# Tuning a helical minibinder against RsfS

The target is the ribosomal silencing factor RsfS from Natranaerobius: MQDSLQLAKNIAKKLDDKKGKDIVLLKVKDITLIADYFVIVTGTSTTHIQSLAENLISSLKEEDDFSPLHKEGLAEGNWILLDYDSVLVHIFLEDTREFYNLERLWGEAEEITL

The starting binder has 68 residues: MTREELLRRLREKYPSRVVVAVEGYLQLMEEAKETGDEEALRAYLEEAREQFPDAFEEYREELEELFR

Backbone model:
């Protein structure tokens, strides 16, 4: 079973390879039951963030036979959530990321340096 | 109603994105309550109402009671 920190770092790397911007990894283990980590990334357009999500899903399925338990926001293309159990991936348009500002809401969480 | 019960009810009806954000606001509001910062509490409640009007309106009394 893959370590949740290793999974989160692998996800961040894959998003970076596809030109995801401003990638932040938050350790939420010990402050919530929702997940161990959030990975937050910005894409440049609705098409780009949909592509980031689809490429990530395909890559983890091909390499690790791991599919998300749940997906939200793909059709809307402003805030996509991919649920990889111990890791929640948040893929945003820039304006949407600023509006919800999860990093401020979860300011208690340790930011893991990538 | 407890914070945990509120979050459980939200998970039954609202997308995970909504639950993630609401839990974040509850954490900020708890910190503000512990320091007696009533201005911050009111600001966080108003932000939550603007971002998630349906969830806020359904649980407005519970949210306000938790941090009265």
């Amino acid at each position: 079973m893959q370590d949740s920190l290793q999974l989160a770092k692998n996800i961040a790397k894959k998003l970076d390879d596809k030109k995801g911007k401003d990638i932040v990894l938050l350790k939420v283990k010990d402050i919530t039951l929702i997940a161990d980590y959030f990975v937050i990334v910005t894409g440049t357009s609705t098409t780009h963030i949909q592509s980031l999500a689809e490429n990530l899903i395909s890559s983890l399925k091909e390499e690790d036979d791991f599919s998300p338990l749940h997906k939200e926001g793909l059709a809307e293309g402003n805030w996509i959530l991919l649920d990889y159990d111990s890791v929640l991936v948040h893929i945003f348009l820039e304006d949407t990321r600023e509006f919800y500002n999860l990093e401020r809401l979860w300011g208690e969480a340790e930011e893991i340096t990538l | 109603m407890t914070r945990e019960e509120l979050l459980r009810r939200l998970r039954e009806k609202y997308p995970s994105r909504v639950v993630v954000a609401v839990e974040g606001y509850l954490q900020l509001m708890e910190e503000a309550k512990e320091t007696g910062d009533e201005e911050a509490l009111r600001a966080y409640l108003e932000e939550a109402r603007e971002q998630f009007p349906d969830a806020f309106e359904e649980y407005r009394e519970e949210l306000e009671e938790l941090f009265r």

The site on the target combines a strand surface (Phe38, Glu72, Trp79, Leu81, Asp83, Leu88, His90), a helical stretch from Phe99 to Trp106, and loops carrying Ile31 to Ile34 and Glu108. The binder meets it mainly through helix 2, with helix 3 alongside. All structures and outcomes here are computed, and none has been checked by experiment.

Each candidate is compared with the template, meaning the best design so far. Mutated positions always belong to the binder.

## 1. Arg17 to Gln, Gly24 to Lys, Gln27 to Ala

Arg17 lies against the target's Trp79 and Leu81, forms salt bridges with Glu72 and Glu76, and hydrogen-bonds to the Trp79 backbone. Gly24 grazes target Leu105 and Trp106, while Gln27 touches Trp106 and bonds to the backbone of target Ile31.

This candidate ranks far lower, with no reliable binding arrangement to inspect. Lost salt bridges or crowding by Lys24 could be responsible, but the mutations cannot be separated.

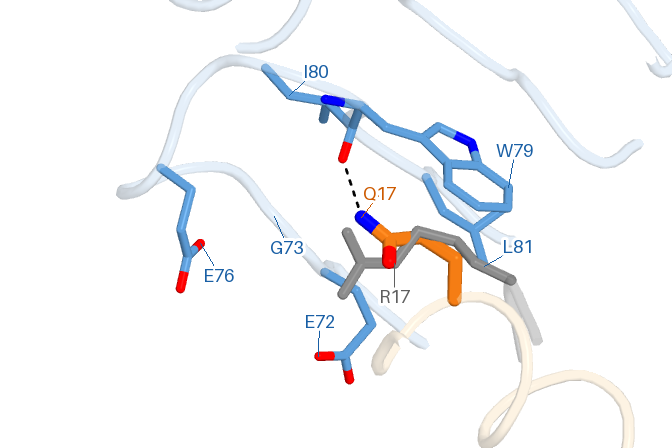
Arg17 to Gln near target Glu72, Glu76 and Trp79, with the old side chain gray, the new one orange and target residues blue. Dashes in these pictures mark polar contacts in a single prediction; the description keeps to bonds found in a majority of the models.

## 2. Arg17 to Lys, Ala21 to Gln, Glu23 to Gln

Besides Arg17, this changes Ala21, which brushes target Leu102 and Leu105, and Glu23, which bonds to target Thr32 and rests on Trp106.

A weaker binder is expected. Lys17 stays positive but makes neither salt bridge. Gln21 reaches the target's Trp79, Tyr100 and Leu105, and Gln23 trades Thr32 for Ile34. Binder Val20 also slips off target Ile34 and Trp106, so the added contacts may not make up for those lost.

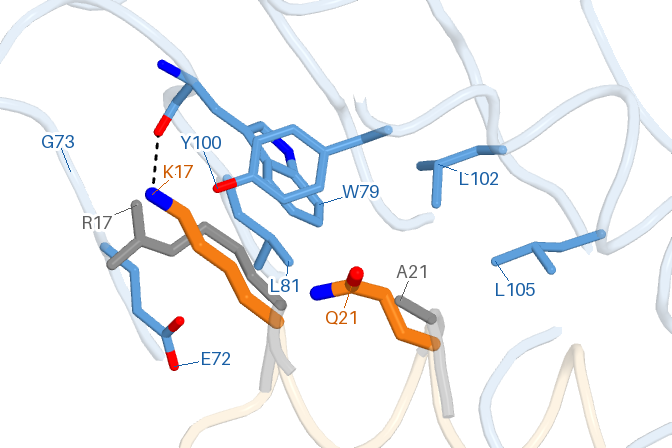
Arg17 to Lys and Ala21 to Gln, with target Glu72, Trp79, Tyr100 and Leu105.

## 3. Leu28 to Ala

Leu28, on helix 2, leans against the target's Leu105.

Shortening it is predicted to be tolerated, and the template stays. Ala28 hardly reaches Leu105, suggesting that this hydrophobic contact contributes little.

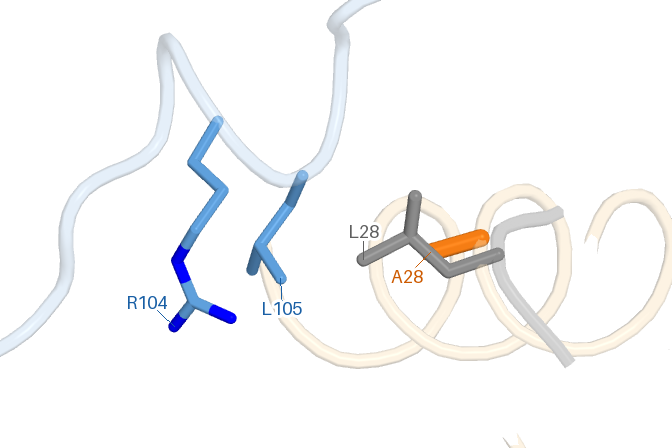
Leu28 to Ala beside target Arg104 and Leu105.

## 4. Leu28 to Phe

The same leucine, next to target Leu105, now becomes an aromatic residue.

The calculation disfavors it. Phe28 touches both Arg104 and Leu105 on the target, so contacts alone do not explain the drop. A rigid ring may fit this partly polar edge poorly.

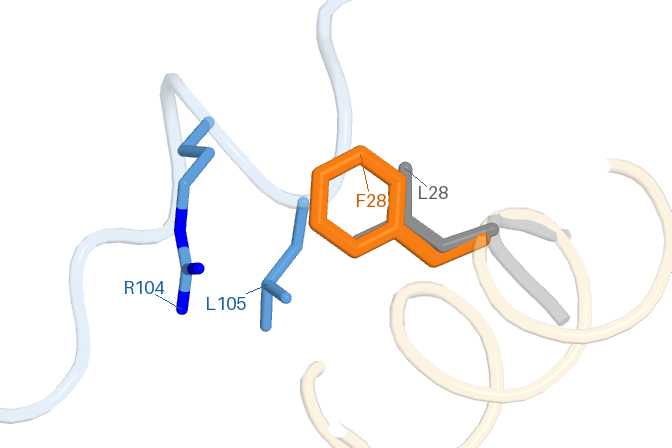
Leu28 to Phe beside target Arg104 and Leu105.

## 5. Arg17 to Pro

Only Arg17 changes, at its place on helix 2 facing target Glu72, Glu76, Trp79 and Leu81.

The mutation is predicted to be severely damaging. Pro17 retains contact with Trp79 alone, and its salt bridges and hydrogen bonds are gone. Proline also lacks a backbone NH and can strain a helix, so the cost probably goes beyond the missing charge.

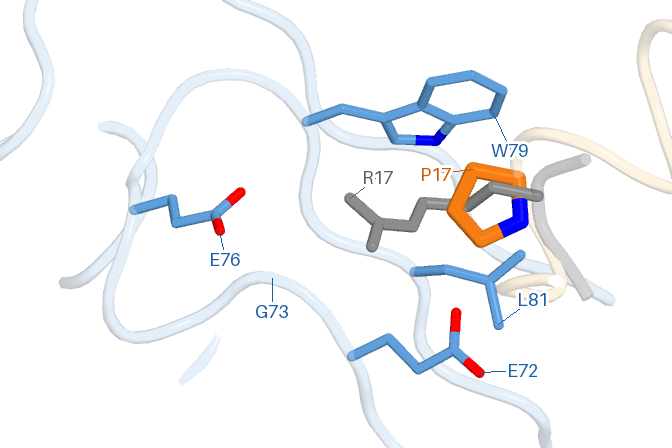
Arg17 to Pro near target Glu72, Glu76, Trp79 and Leu81.

## 6. Arg17 to Gln, Gly24 to Val, Glu31 to Arg

Arg17 pairs with the target's glutamates, Gly24 skims target Leu105 and Trp106, and binder Glu31 sits near the like-charged target Glu108.

Together these are expected to hurt badly. Gln17 keeps the hydrogen bonds without the salt bridges, Val24 presses on target Tyr100, Leu105 and Trp106, and Arg31 finds no lasting partner. The binder shifts, and its Val20 loses target Phe38 and the bond to Trp106. The branched valine at 24 may be wedging the helix out of place, compounding the loss of charge at 17.

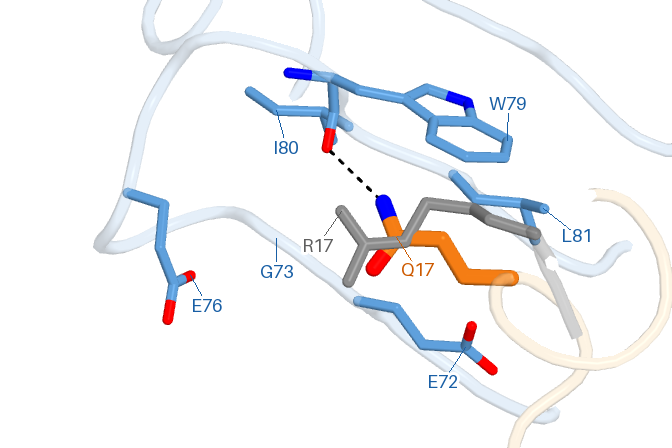
Arg17 to Gln with target Glu72, Glu76, Trp79 and Leu81.

## 7. Glu47 to Pro

Glu47, on helix 3, forms a salt bridge with the target's Arg104.

The candidate ranks lower. Pro47 has no stable contact with the target, and either the missing ion pair or a disturbed helix could account for the result.

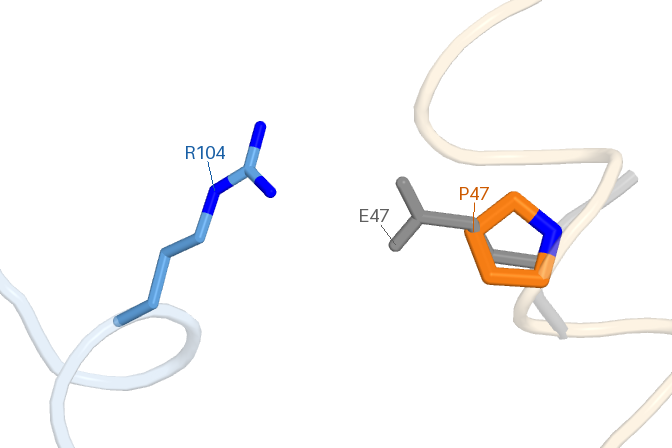
Glu47 to Pro opposite target Arg104.

## 8. Gly24 to Ala

Gly24 has no side chain and only light contact with target Leu105 and Trp106.

The ranking is essentially unchanged, so glycine stays. The new methyl group nestles against both residues, but binder Gln27 loses contact with Trp106, perhaps offsetting any gain.

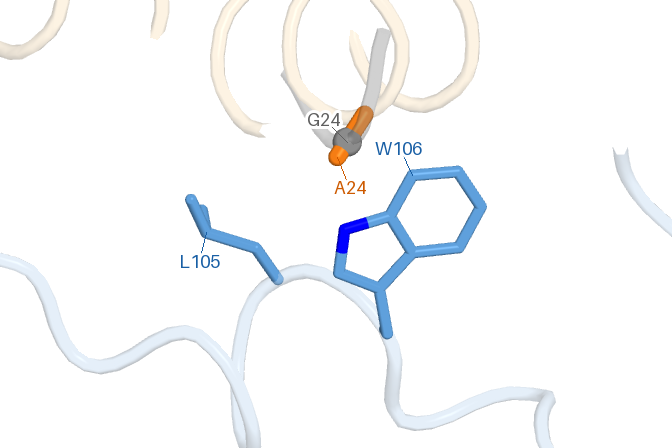
Gly24 to Ala against target Leu105 and Trp106.

## 9. Arg17 to Met, Gly24 to Ala, Arg42 to Lys

Arg17 and Gly24 face the target's strands and helix respectively, while Arg42 on helix 3 has no regular partner there.

A much weaker binder is expected. Met17 still covers target Trp79 and Leu81 but loses the salt bridges and the bond to the Trp79 backbone. Since Ala24 was tolerated alone and Lys42 stays off the target, Met17 is the likeliest cause, though it is not tested by itself.

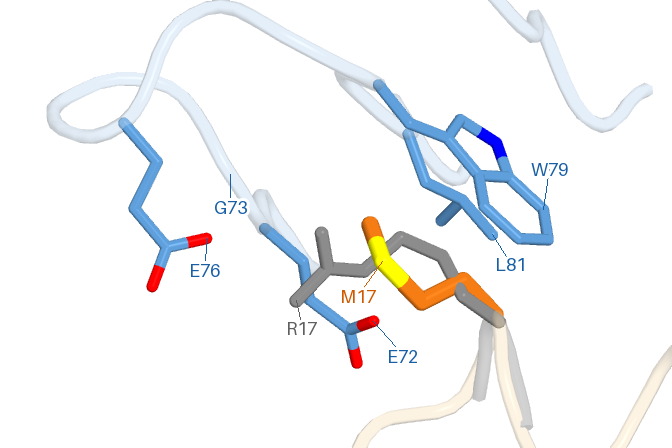
Arg17 to Met near target Glu72, Glu76, Trp79 and Leu81.

## 10. Glu23 to Ala, Tyr44 to Leu, Gln51 to Ser

Glu23 bonds to target Thr32, and Tyr44 grazes target Arg104. Gln51 lies against the target's Phe99 and Tyr100 and bonds to the Phe99 backbone.

This set is disfavored by the calculation. Ala23 cannot bond to Thr32, Ser51 falls short of the target, and Leu44 remains marginal. Binder Val20 again loses its packing with target Ile34 and Trp106. Shortening polar side chains on both flanks plausibly loosens the fit.

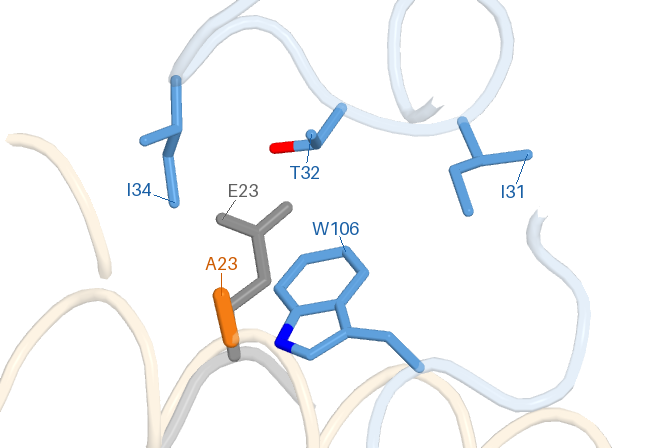
Glu23 to Ala near target Thr32, Ile34 and Trp106.

## 11. Gln51 to Lys

Gln51, at the end of helix 3, contacts target Phe99 and Tyr100.

Lysine is predicted to be advantageous and enters the template. It keeps the contact with Phe99 and the bond to its backbone, but leaves Tyr100 and approaches the positive target Arg104. These contacts offer no clear explanation, although a charged amine may bond more strongly to the backbone carbonyl.

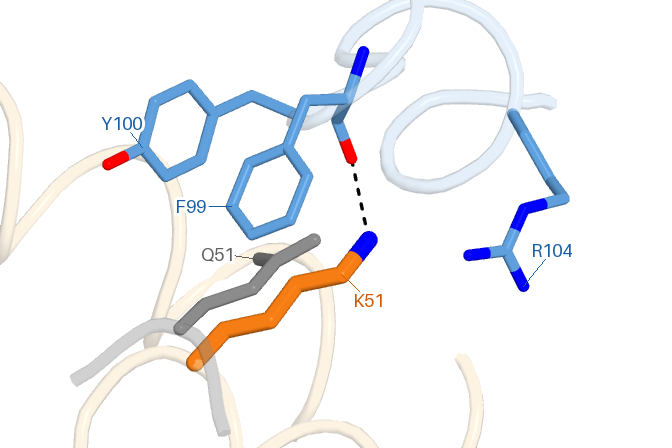
Gln51 to Lys with target Phe99, Tyr100 and Arg104.

## 12. Leu28 to Gln

In the template carrying Lys51, Leu28 still offers only hydrophobic contact with target Leu105.

This candidate ranks higher and becomes the template. Gln28 preserves that contact and adds hydrogen bonds to the Leu105 backbone and to target Glu108. With alanine neutral and phenylalanine disfavored, the position appears to reward hydrogen bonding more than bulk.

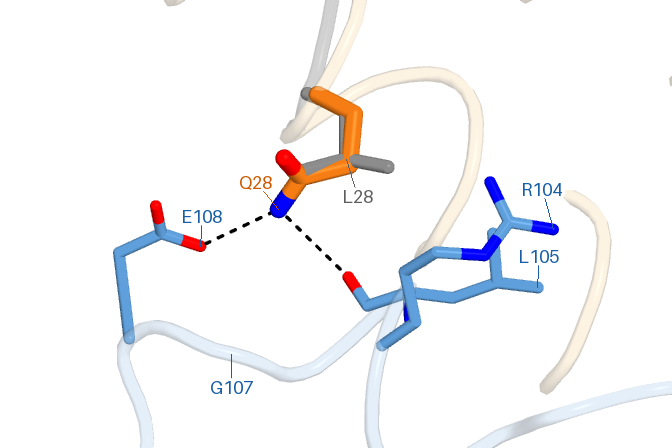
Leu28 to Gln beside target Leu105 and Glu108.

## 13. Glu31 to Asn

Binder Glu31 places a negative charge close to the target's Glu108.

The swap is predicted to be tolerated, with no clear gain, and is not kept. Asn31 replaces the apparent repulsion with a hydrogen bond to Glu108, which may be worth little where water can compete.

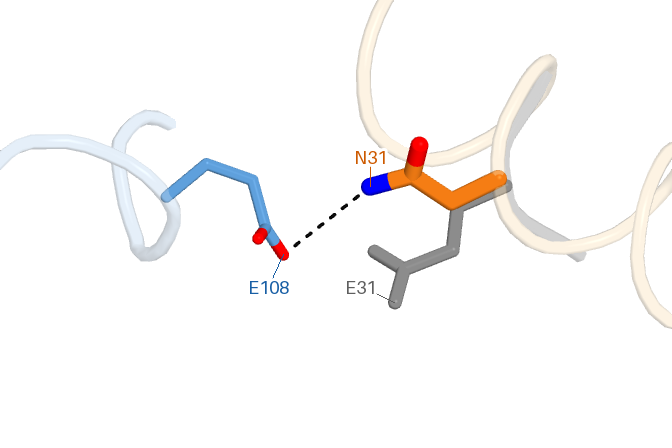
Glu31 to Asn opposite target Glu108.

## 14. Ser16 to Lys, Glu31 to Lys, Leu63 to Ile

Ser16 touches target Leu81 and bonds through its backbone to target Glu72. Glu31 faces target Glu108, and Leu63 on helix 4 is away from the interface.

The combination is expected to help, and all three mutations join the template. Lys16 keeps serine's contacts, extends over target Leu88 and forms a salt bridge with Asp83. Lys31 pairs with target Glu108, which binder Gln28 releases, while Ile63 remains out of contact. The new ion pairs probably explain the gain, but neither is tested alone.

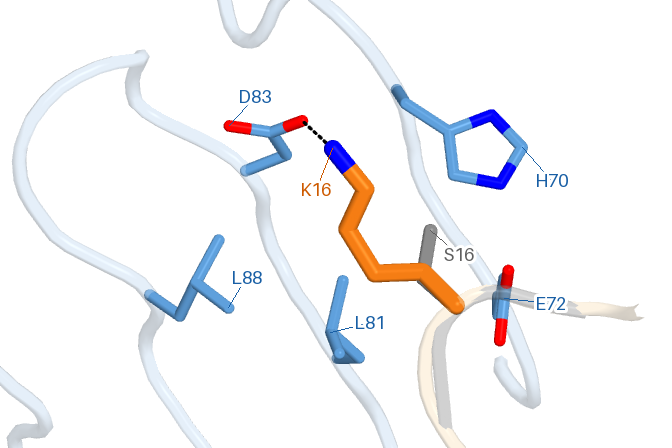
Ser16 to Lys with target Glu72, Leu81, Asp83 and Leu88.

## 15. Ala21 to Ser

Ala21 sits just within reach of target Trp79, Leu102 and Leu105.

The calculation shows no real preference, so alanine stays. Ser21 makes the same faint contacts, and its hydroxyl seems to find no partner in these hydrophobic surroundings. Binder Val20 loses target His90 without evident cost.

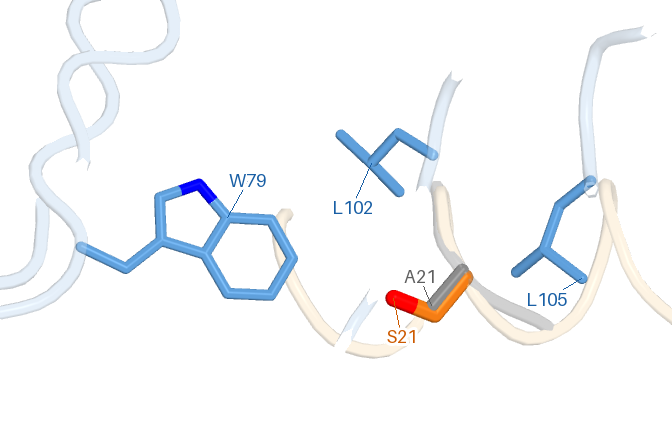
Ala21 to Ser near target Trp79, Leu102 and Leu105.

## 16. Glu4 to Arg, Val20 to Tyr, Gln28 to Glu

Glu4 on helix 1 brushes target Leu33. Val20 fills a pocket lined by the target's Ile34, Phe38, His90, Leu102 and Trp106, and Gln28 bonds to the backbone of target Leu105.

The result is expected to be a weaker binder, and it is set aside. Tyr20 keeps Ile34 but otherwise turns toward target Leu81, Leu88 and Asp83, while binder Lys16 loses its contact with both leucines. Glu28 gives up the backbone bond and brings negative charge near target Glu108, and Arg4 makes no lasting contact. Both an oversized residue at 20 and repulsion at 28 are plausible causes.

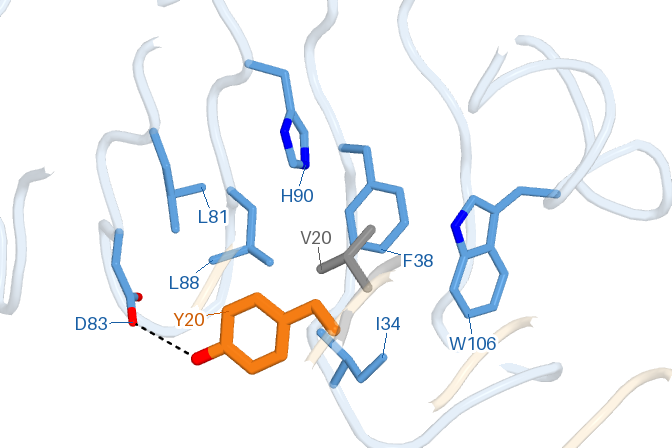
Val20 to Tyr among target Ile34, Phe38, Asp83, His90 and Trp106.

## What this target wants from a binder

The best design is candidate 14, which carries Lys16, Gln28, Lys31, Lys51 and Ile63. It ranks far above the start and has a confidently modelled interface.

Its sequence is: MTREELLRRLREKYPKRVVVAVEGYLQQMEKAKETGDEEALRAYLEEAREKFPDAFEEYREEIEELFR

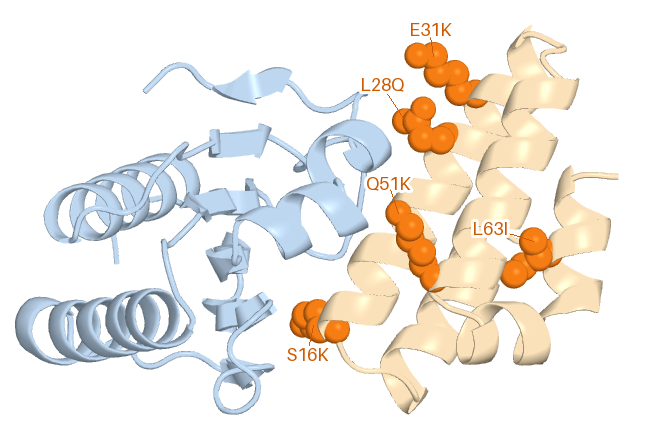
The final complex, with the target pale blue, the binder pale orange and side chains that differ from the start as orange spheres.

The predictions favor a helix 2 with a compact hydrophobic center. Val20 fits the target's pocket around Phe38 and Trp106, and small residues suit 21 (Ala or Ser) and 24 (Gly or Ala). Larger residues at these three positions appear only in lower-ranking combinations.

Arginine is favored at 17, where it both covers target Trp79 and pairs with Glu72. Every candidate replacing it ranks lower, although only proline is tried alone. Lysines at 16 and 31, favored as part of one combination, complement the target's Asp83 and Glu108.

At the edges, the predictions favor long polar side chains: Gln28 and Lys51 bonding to the target backbone at Leu105 and Phe99, and Glu47 pairing with target Arg104. Glu23 and Gln27, which reach target Thr32 and Ile31, look worth keeping on less direct evidence. The calculations argue against proline in the contacting helices, phenylalanine at 28 and, more tentatively, negative charge facing target Glu108.